User: My target is an XRE family transcriptional regulator from Desulfuromonadia.

Its sequence is: MTRNSLSKEGLPTPAQQAVEVLGRNIRIARKRRGWSLDEMAGSMLVTRKTLSRLENGDPAVGLSVLAAALHVLNMTDDLKKVATPESDSVGMFYEKQRLPRRVGKKKTSADDLDF

My starting design, a 94-residue minibinder, is: SRRERERSFGRRLRDFLDNVREDFAEAEGDEAGEAELAEMFPEMLAEKFARARRSPALLRIFLRVLEDHLRRTDPDSVFGRALRRLYRRYARAA

The two are predicted to dock like this:
């Protein structure tokens, strides 16, 4: 009766594929270290079933499970690199369309009246 | 493209079945581990069937991939028995 039962929402196919790629990457990382499912799941304090779901791209697996997997792999820096502002070219495009109104001016609420 | 999506679905389903077979093999003789995997496998396969049945082409791919794995799997293994039971269920529902 865990998070999996509460988050059975279907993902659009591209998002589901991305989660599957992430799961496969974690499985590869585990196997490179010679760890069994049981051994890594134990280090993560989850069941073998939960880790297998993560590795197979089950989107209902909670974010904490993903974070725990990356933690025991010593790969949490990869999570920090997801959706960074500098990688968001679309967001930067929209931001550049809004011209700064007062670039380079000092402004406080009191100064609005001092002009 | 449609053909790329169909090939991707088939490949991803094959990868899933390969992973589950490996996990069952690793858990062989561990009743708790086998039970956990036996609970997970039907649930995840049902999601893939639900996606496949929306397209006749994907449904054919789904059934063919399951059939191919059945032919390559030890029929007396825990995974093999579970897969055969699920294949029979989905072949009837198709």
């Amino acid at each position: 009766m865990t998070r999996n039962s509460l988050s059975k929402e279907g993902l659009p196919t591209p998002a589901q594929q991305a989660v599957e790629v992430l799961g496969r990457n974690i499985r590869i990382a585990r196997k490179r270290r010679g760890w069994s499912l049981d051994e890594m799941a134990g280090s993560m304090l989850v069941t073998r079933k939960t880790l297998s779901r993560l590795e197979n791209g089950d989107p209902a697996v909670g974010l904490s499970v993903l974070a725990a997997a990356l933690h025991v792999l010593n790969m949490t820096d990869d999570l920090k690199k997801v959706a960074t502002p500098e990688s968001d070219s679309v967001g930067m495009f929209y931001e550049k369309q809004r011209l700064p109104r007062r670039v380079g001016k000092k402004k406080t609420s009191a100064d609005d009246l001092d002009f | 493209s449609r053909r790329e999506r169909e090939r991707s679905f088939g490949r991803r389903l094959r990868d899933f079945l390969d992973n589950v077979r490996e996990d069952f093999a690793e858990a062989e003789g561990d009743e708790a581990g086998e039970a956990e995997l036996a609970e997970m496998f039907p649930e995840m396969l049902a999601e893939k069937f639900a996606r496949a049945r929306r397209s006749p082409a994907l449904l054919r791919i789904f059934l063919r991939v399951l059939e191919d794995h059945l032919r390559r799997t030890d029929p007396d293994s825990v995974f093999g028995r579970a897969l055969r039971r699920l294949y029979r269920r989905y072949a009837r529902a198709a």

What site does it cover?

Model: A mostly helical surface with many charged side chains. The structures and binding changes discussed here are all computed by a model, not measured. The binder's first helix runs past the target's Gln17, Glu20, Arg27, Lys31, Leu37 and Asn56. Its second helix faces the target's Arg48, Lys49, Arg53 and Asp58. Each step is compared with the baseline, meaning the best design so far.

User: How does arginine in place of His69 rate as a mutation to the binder?

Model: Neutral, the model predicts, so the baseline stays. This position is in the third helix, where neither side chain keeps a contact with the target.

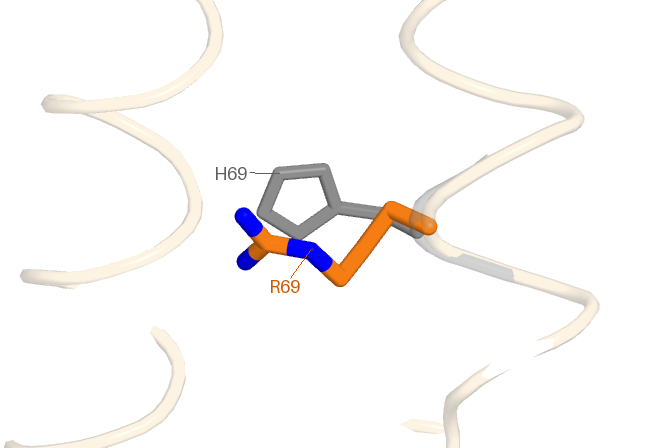
Arginine in place of His69, with the old side chain gray and the new one orange; target residues, blue in close-ups, are too distant to appear. Here and below, any dashes link polar atoms that lie close in one sampled model; only those that persist from model to model count as bonds in the text.

User: With leucine in place of Glu6, would the binder hold the target more firmly?

Model: No, it is predicted to hold about as firmly as before, and the baseline is unchanged. Neither residue engages the target from this first-helix position. Elsewhere, binder Glu36 gains contacts with target Arg48 and Lys49, while binder Asp23 loses its hydrogen bond to target Ser52.

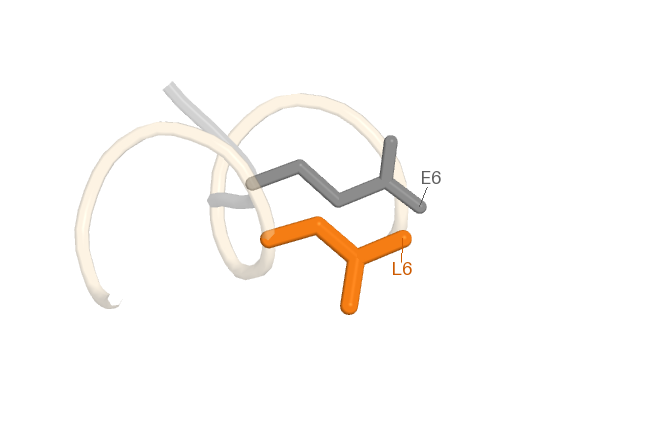
Leucine in place of Glu6, with no target residue near enough to draw.

User: Where does asparagine in place of Glu36 stand relative to the baseline?

Model: Far behind in predicted binding. Glu36, in the binder's second helix, only grazes target Thr47, Arg48 and Lys49, yet with asparagine the model cannot place the binder reliably. A negative charge beside two basic residues may matter more than those light contacts suggest.

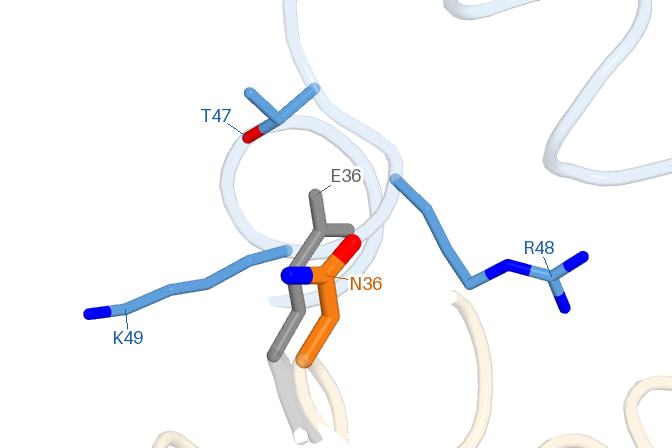
Asparagine in place of Glu36, beside target Thr47, Arg48 and Lys49.

User: Is binding enhanced by valine in place of Glu36?

Model: No, predicted binding is greatly diminished, and no dependable arrangement of the complex emerges. Valine is short, uncharged and less comfortable in a helix, and any of these could count against it here.

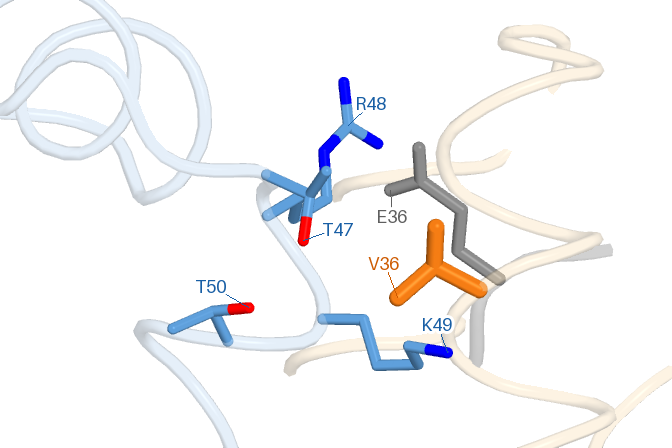
Valine in place of Glu36, overlaid on the baseline pose near target Thr47, Arg48, Lys49 and Thr50.

User: How would you rate serine in place of Asp23?

Model: Very harmful, by the prediction. From the first helix, Asp23 forms a salt bridge with target Arg27, rests against target Leu37 and hydrogen-bonds to target Ser52. With serine, the binder's placement becomes uncertain, plausibly because a small hydroxyl group cannot replace the charge pairing.

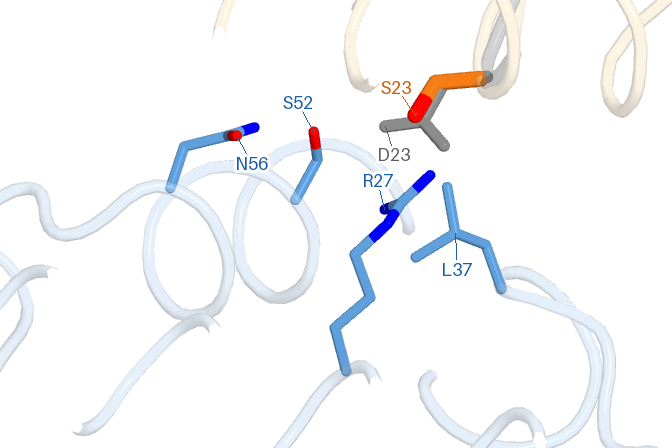
Serine in place of Asp23, overlaid on the baseline pose near target Arg27, Leu37, Ser52 and Asn56.

User: Would leucine in place of Arg72 give a firmer hold?

Model: Yes, a firmer hold is predicted, and this becomes the baseline. Neither residue makes a lasting target contact from the third helix, although binder Glu36 gains a hydrogen bond to the backbone of target Lys49. The effect is presumably indirect, perhaps through how the binder's helices sit together.

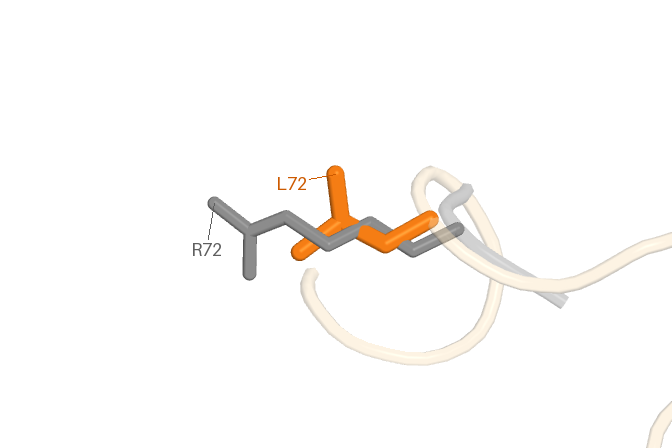
Leucine in place of Arg72, with no target residue close enough to show.

User: Where does tyrosine in place of Met40 stand against that baseline?

Model: Far behind, the model says. Met40, in the second helix, lies against target Lys49. Tyrosine keeps that contact and adds target Ser52, but binder Glu36 loses a hydrogen bond to the backbone of target Arg48. The rigid ring may fit less well than flexible methionine.

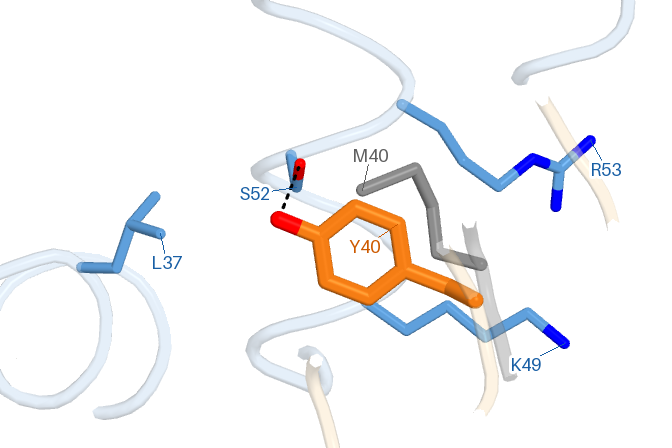
Tyrosine in place of Met40, with target Leu37, Lys49, Ser52 and Arg53.

User: Does serine in place of Gly33 enhance binding?

Model: No, computed binding falls sharply. Gly33, in the second helix, just brushes target Arg48. Serine presses against that arginine and hydrogen-bonds to it, but the arginine's salt bridge with Asp30, in a binder loop, disappears. The new bond seems a poor trade for the charge pair.

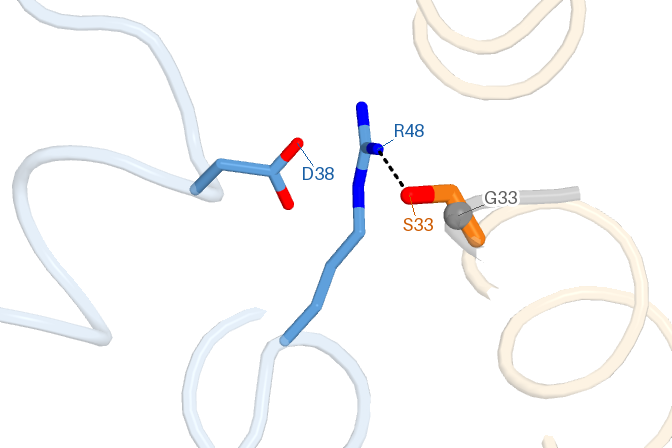
Serine in place of Gly33, with target Asp38 and Arg48.

User: How does isoleucine in place of Met40 rate?

Model: Very harmful to predicted binding. Isoleucine still touches target Lys49, but neighbouring contacts go: binder Glu36 loses its bond to the backbone of target Arg48, binder Glu39 its packing against target Lys49, and binder Met44 its packing against target Asp58. Since both a ring and a branched chain fare badly, methionine's slender shape probably matters.

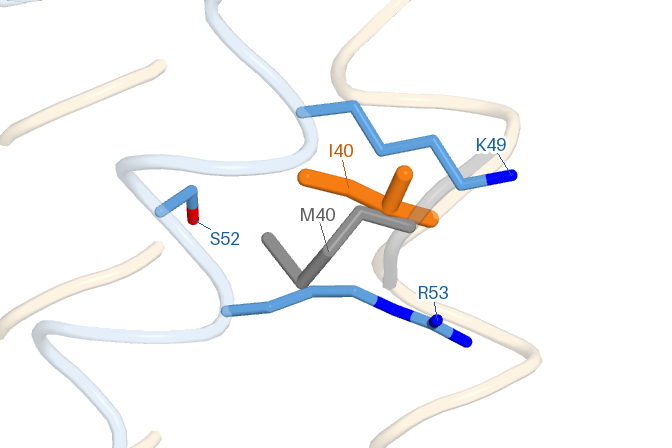
Isoleucine in place of Met40, with target Lys49, Ser52 and Arg53.

User: Would the binder grip more firmly with tyrosine in place of Phe16?

Model: No, it is expected to grip far less firmly. Phe16, in the first helix, lies against target Asn56, and the tyrosine variant has no trustworthy modelled position. The only addition is a hydroxyl, which may lack room or a hydrogen-bonding partner.

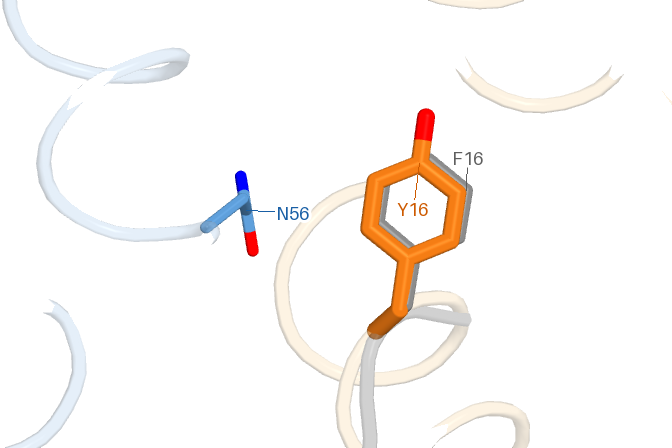
Tyrosine in place of Phe16, beside target Asn56.

User: Where does phenylalanine in place of Glu36 land?

Model: Far behind the baseline in the predictions. In the current baseline, Glu36 hydrogen-bonds to the backbone of target Arg48 and Lys49. Phenylalanine offers neither those bonds nor a charge, which may be why the model finds no convincing way to dock it.

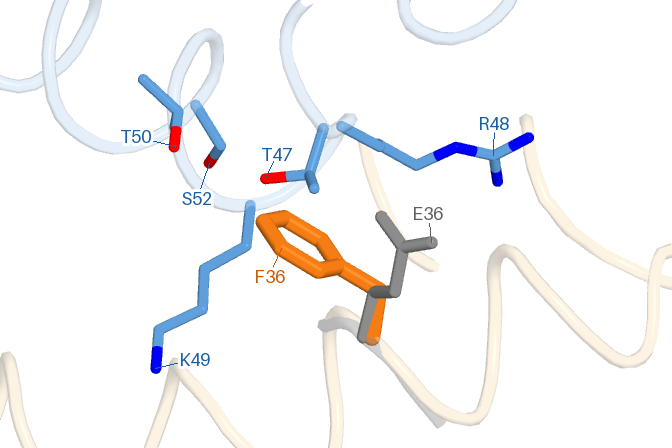
Phenylalanine in place of Glu36, overlaid on the baseline pose near target Thr47, Arg48 and Lys49.

User: Is binding enhanced by leucine in place of Asp23?

Model: No, modelled binding is much diminished, and the binder's position is in doubt. Aspartate sits near the like-charged target Glu55, but it also pairs with target Arg27. Polar serine and greasy leucine both do badly, which points to that salt bridge as the feature worth keeping.

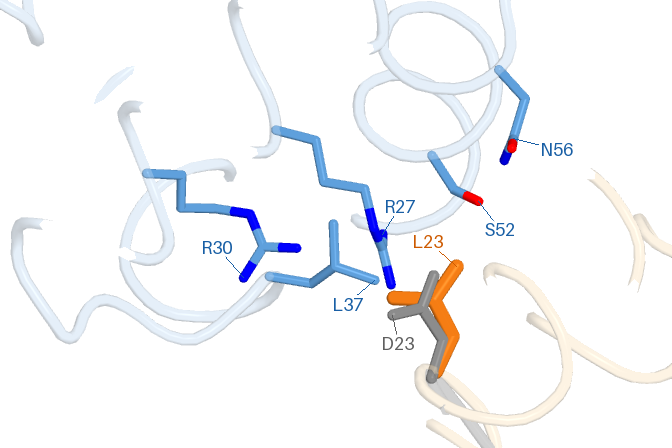
Leucine in place of Asp23, overlaid on the baseline pose near target Arg27, Leu37 and Ser52.

User: Rate a step combining leucine in place of Glu6, arginine in place of Glu47 and alanine in place of Leu58.

Model: Very harmful, the model predicts. Binder positions 6 and 58 make no steady contact before or after. In the second helix, Arg47 turns a like-charge encounter with target Asp58 into a salt bridge, but comes close to the positive target Arg53. Binder Lys48 gains a salt bridge to target Glu20, while binder Glu36 loses its backbone bonds and binder Glu39 its packing against target Lys49. Those losses may outweigh the gains, though no single mutation can be blamed.

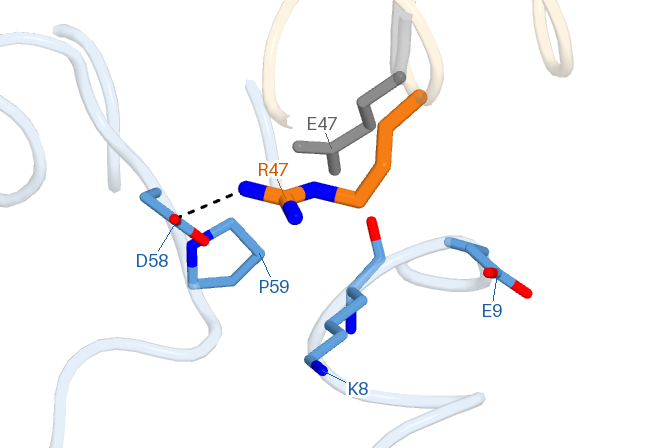
Arginine in place of Glu47, with target Lys8, Glu9, Asp58 and Pro59.

User: Would valine in place of Glu26, aspartate in place of Glu36 and threonine in place of Arg54 together tighten the hold?

Model: No, the predicted hold is weaker. Binder positions 26 and 54, in the first and second helices, give up faint contacts with target Arg30 and Glu9 respectively. Asp36 leans on target Arg48 without glutamate's backbone bonds. Reach may therefore matter alongside charge, but this step doesn't isolate it.

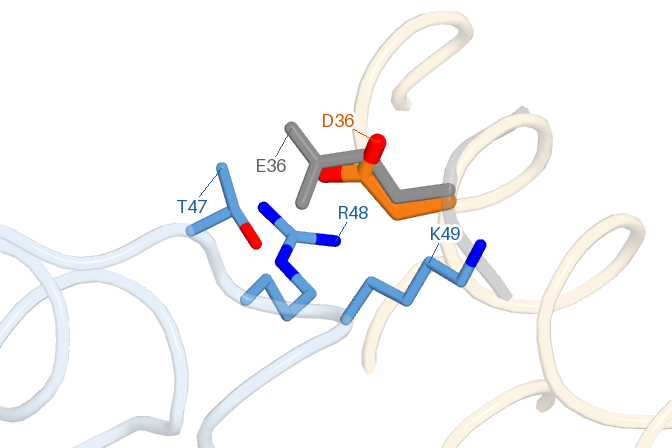
Aspartate in place of Glu36, with target Thr47, Arg48 and Lys49.

User: How does leucine in place of Glu39 compare with the baseline?

Model: It is predicted to fall far behind. Glu39, in the second helix, both lies along target Lys49 and forms a salt bridge with it. Leucine hardly reaches the lysine and cannot pair with its charge, which likely explains the drop.

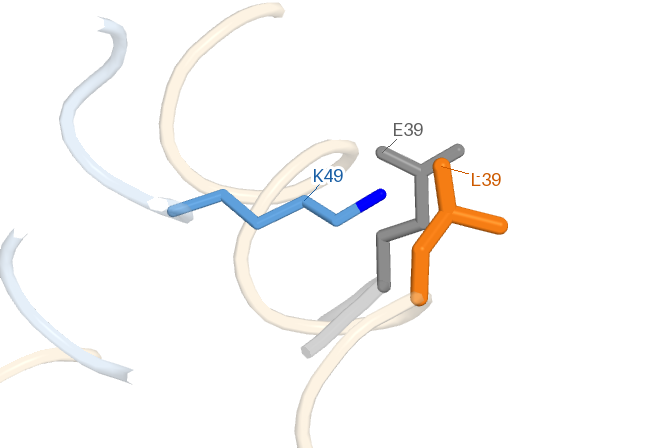
Leucine in place of Glu39, beside target Lys49.

User: Does threonine in place of Met44 improve binding?

Model: No, expected binding is greatly reduced, with no reliable placement of the binder. Met44 stretches from the second helix across target Arg53, Asn56 and Asp58. Short, branched threonine probably cannot cover that surface.

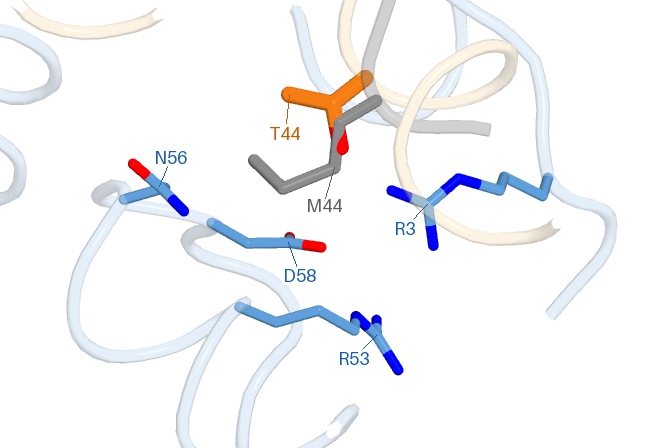
Threonine in place of Met44, with target Arg3, Arg53, Asn56 and Asp58.

User: What is your rating for glutamine in place of Glu36?

Model: Harmful, according to the model. Glutamine has glutamate's length and keeps the hydrogen bond to the backbone of target Arg48, but loses the one to target Lys49. Length without charge appears to do only part of the job.

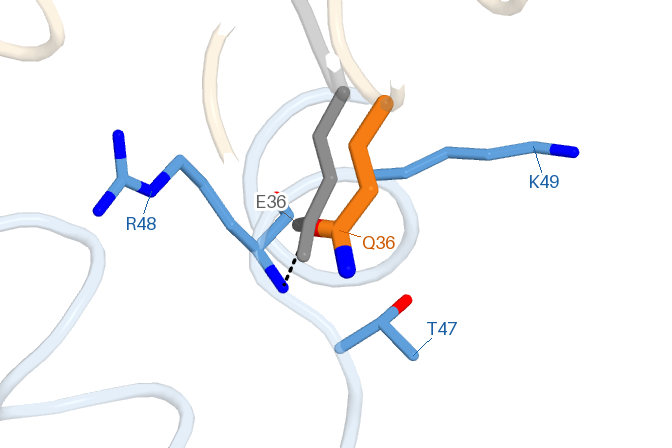
Glutamine in place of Glu36, with target Thr47, Arg48 and Lys49.

User: With leucine in place of Glu6, tyrosine in place of Phe9 and alanine in place of Leu58, would the binder hold more firmly?

Model: Yes, more firmly in the prediction, and all three join the baseline. Positions 6 and 9 in the first helix and 58 in the third have no lasting target contact before or after. Binder Arg51 gains packing against target Gln16, but the contacts explain little else. The mutations at 6 and 58 also appear in the unfavorable step with Arg47, so their value may depend on their company, and none of the three earns sole credit.

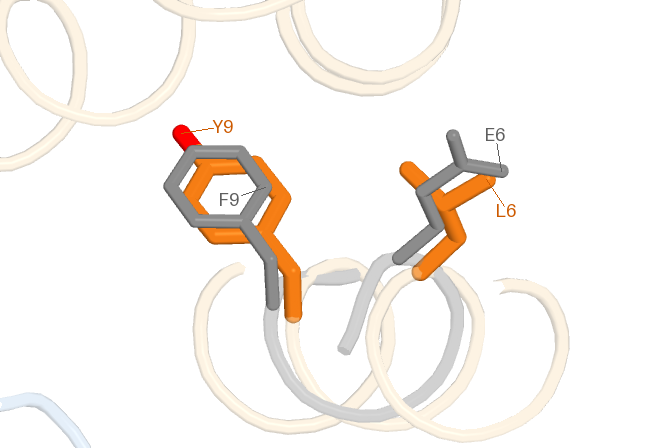
Leucine in place of Glu6 and tyrosine in place of Phe9, with no target residue near enough to draw.

User: Where does the binder stand with aspartate in place of Glu22, valine in place of Leu37 and proline in place of Glu39?

Model: Far behind the baseline in computed binding. In the first helix, the shorter Asp22 loses the salt bridges to target Arg27 and Lys31. In the second, Pro39 loses the bridge to target Lys49 and may distort the helix. Binder Val37 settles against target Arg48, which leucine only skims. Binder Arg5 gains a salt bridge to target Asp114, and binder Glu36 gains packing against target Thr47 and Arg48. These additions apparently fail to compensate, though each mutation's share is unknown.

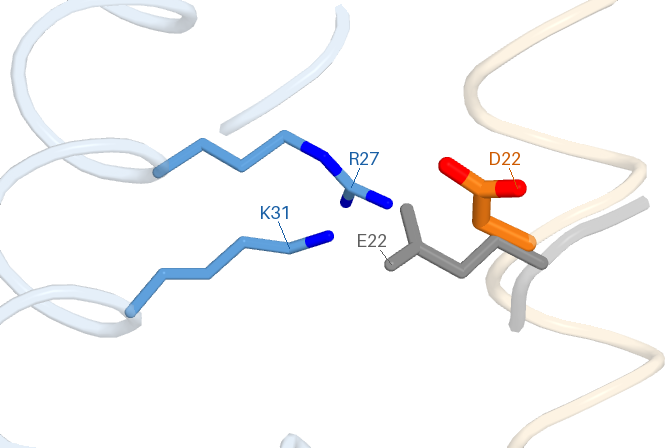
Aspartate in place of Glu22, with target Arg27 and Lys31.

User: Which design comes out best overall?

Model: The one with leucine in place of Glu6, tyrosine in place of Phe9, alanine in place of Leu58 and leucine in place of Arg72. It is predicted to bind better than the start, with a confidently modelled interface, although none of these residues steadily touches the target.

Its sequence is: SRRERLRSYGRRLRDFLDNVREDFAEAEGDEAGEAELAEMFPEMLAEKFARARRSPAALRIFLRVLEDHLRLTDPDSVFGRALRRLYRRYARAA

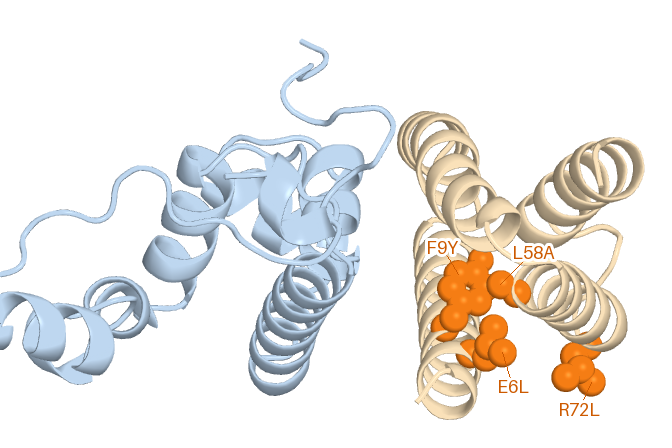
The whole final complex, with the target pale blue, the binder pale orange and side chains that differ from the start as orange spheres.

User: So what does this target want from a binder?

Model: The predictions favor acidic side chains facing its basic ones: binder Glu22 and Asp23 at target Arg27, with Glu22 also reaching Lys31, binder Asp30 at target Arg48, and binder Glu39 at target Lys49. At binder position 36 they favor glutamate, seemingly for both charge and reach to the target backbone.

For packing, they favor binder Phe16 against target Asn56, and flexible methionines at 40 and 44 over target Lys49, Arg53, Asn56 and Asp58. Binder Ser8, Arg12, Asn19, Lys48 and Arg51 add polar contacts, though no step tests them.

They argue against neutralizing or shortening those acids, reshaping the packing residues, or adding a contact at the expense of an existing one. The predicted gains come from keeping the contact residues and changing positions away from the interface.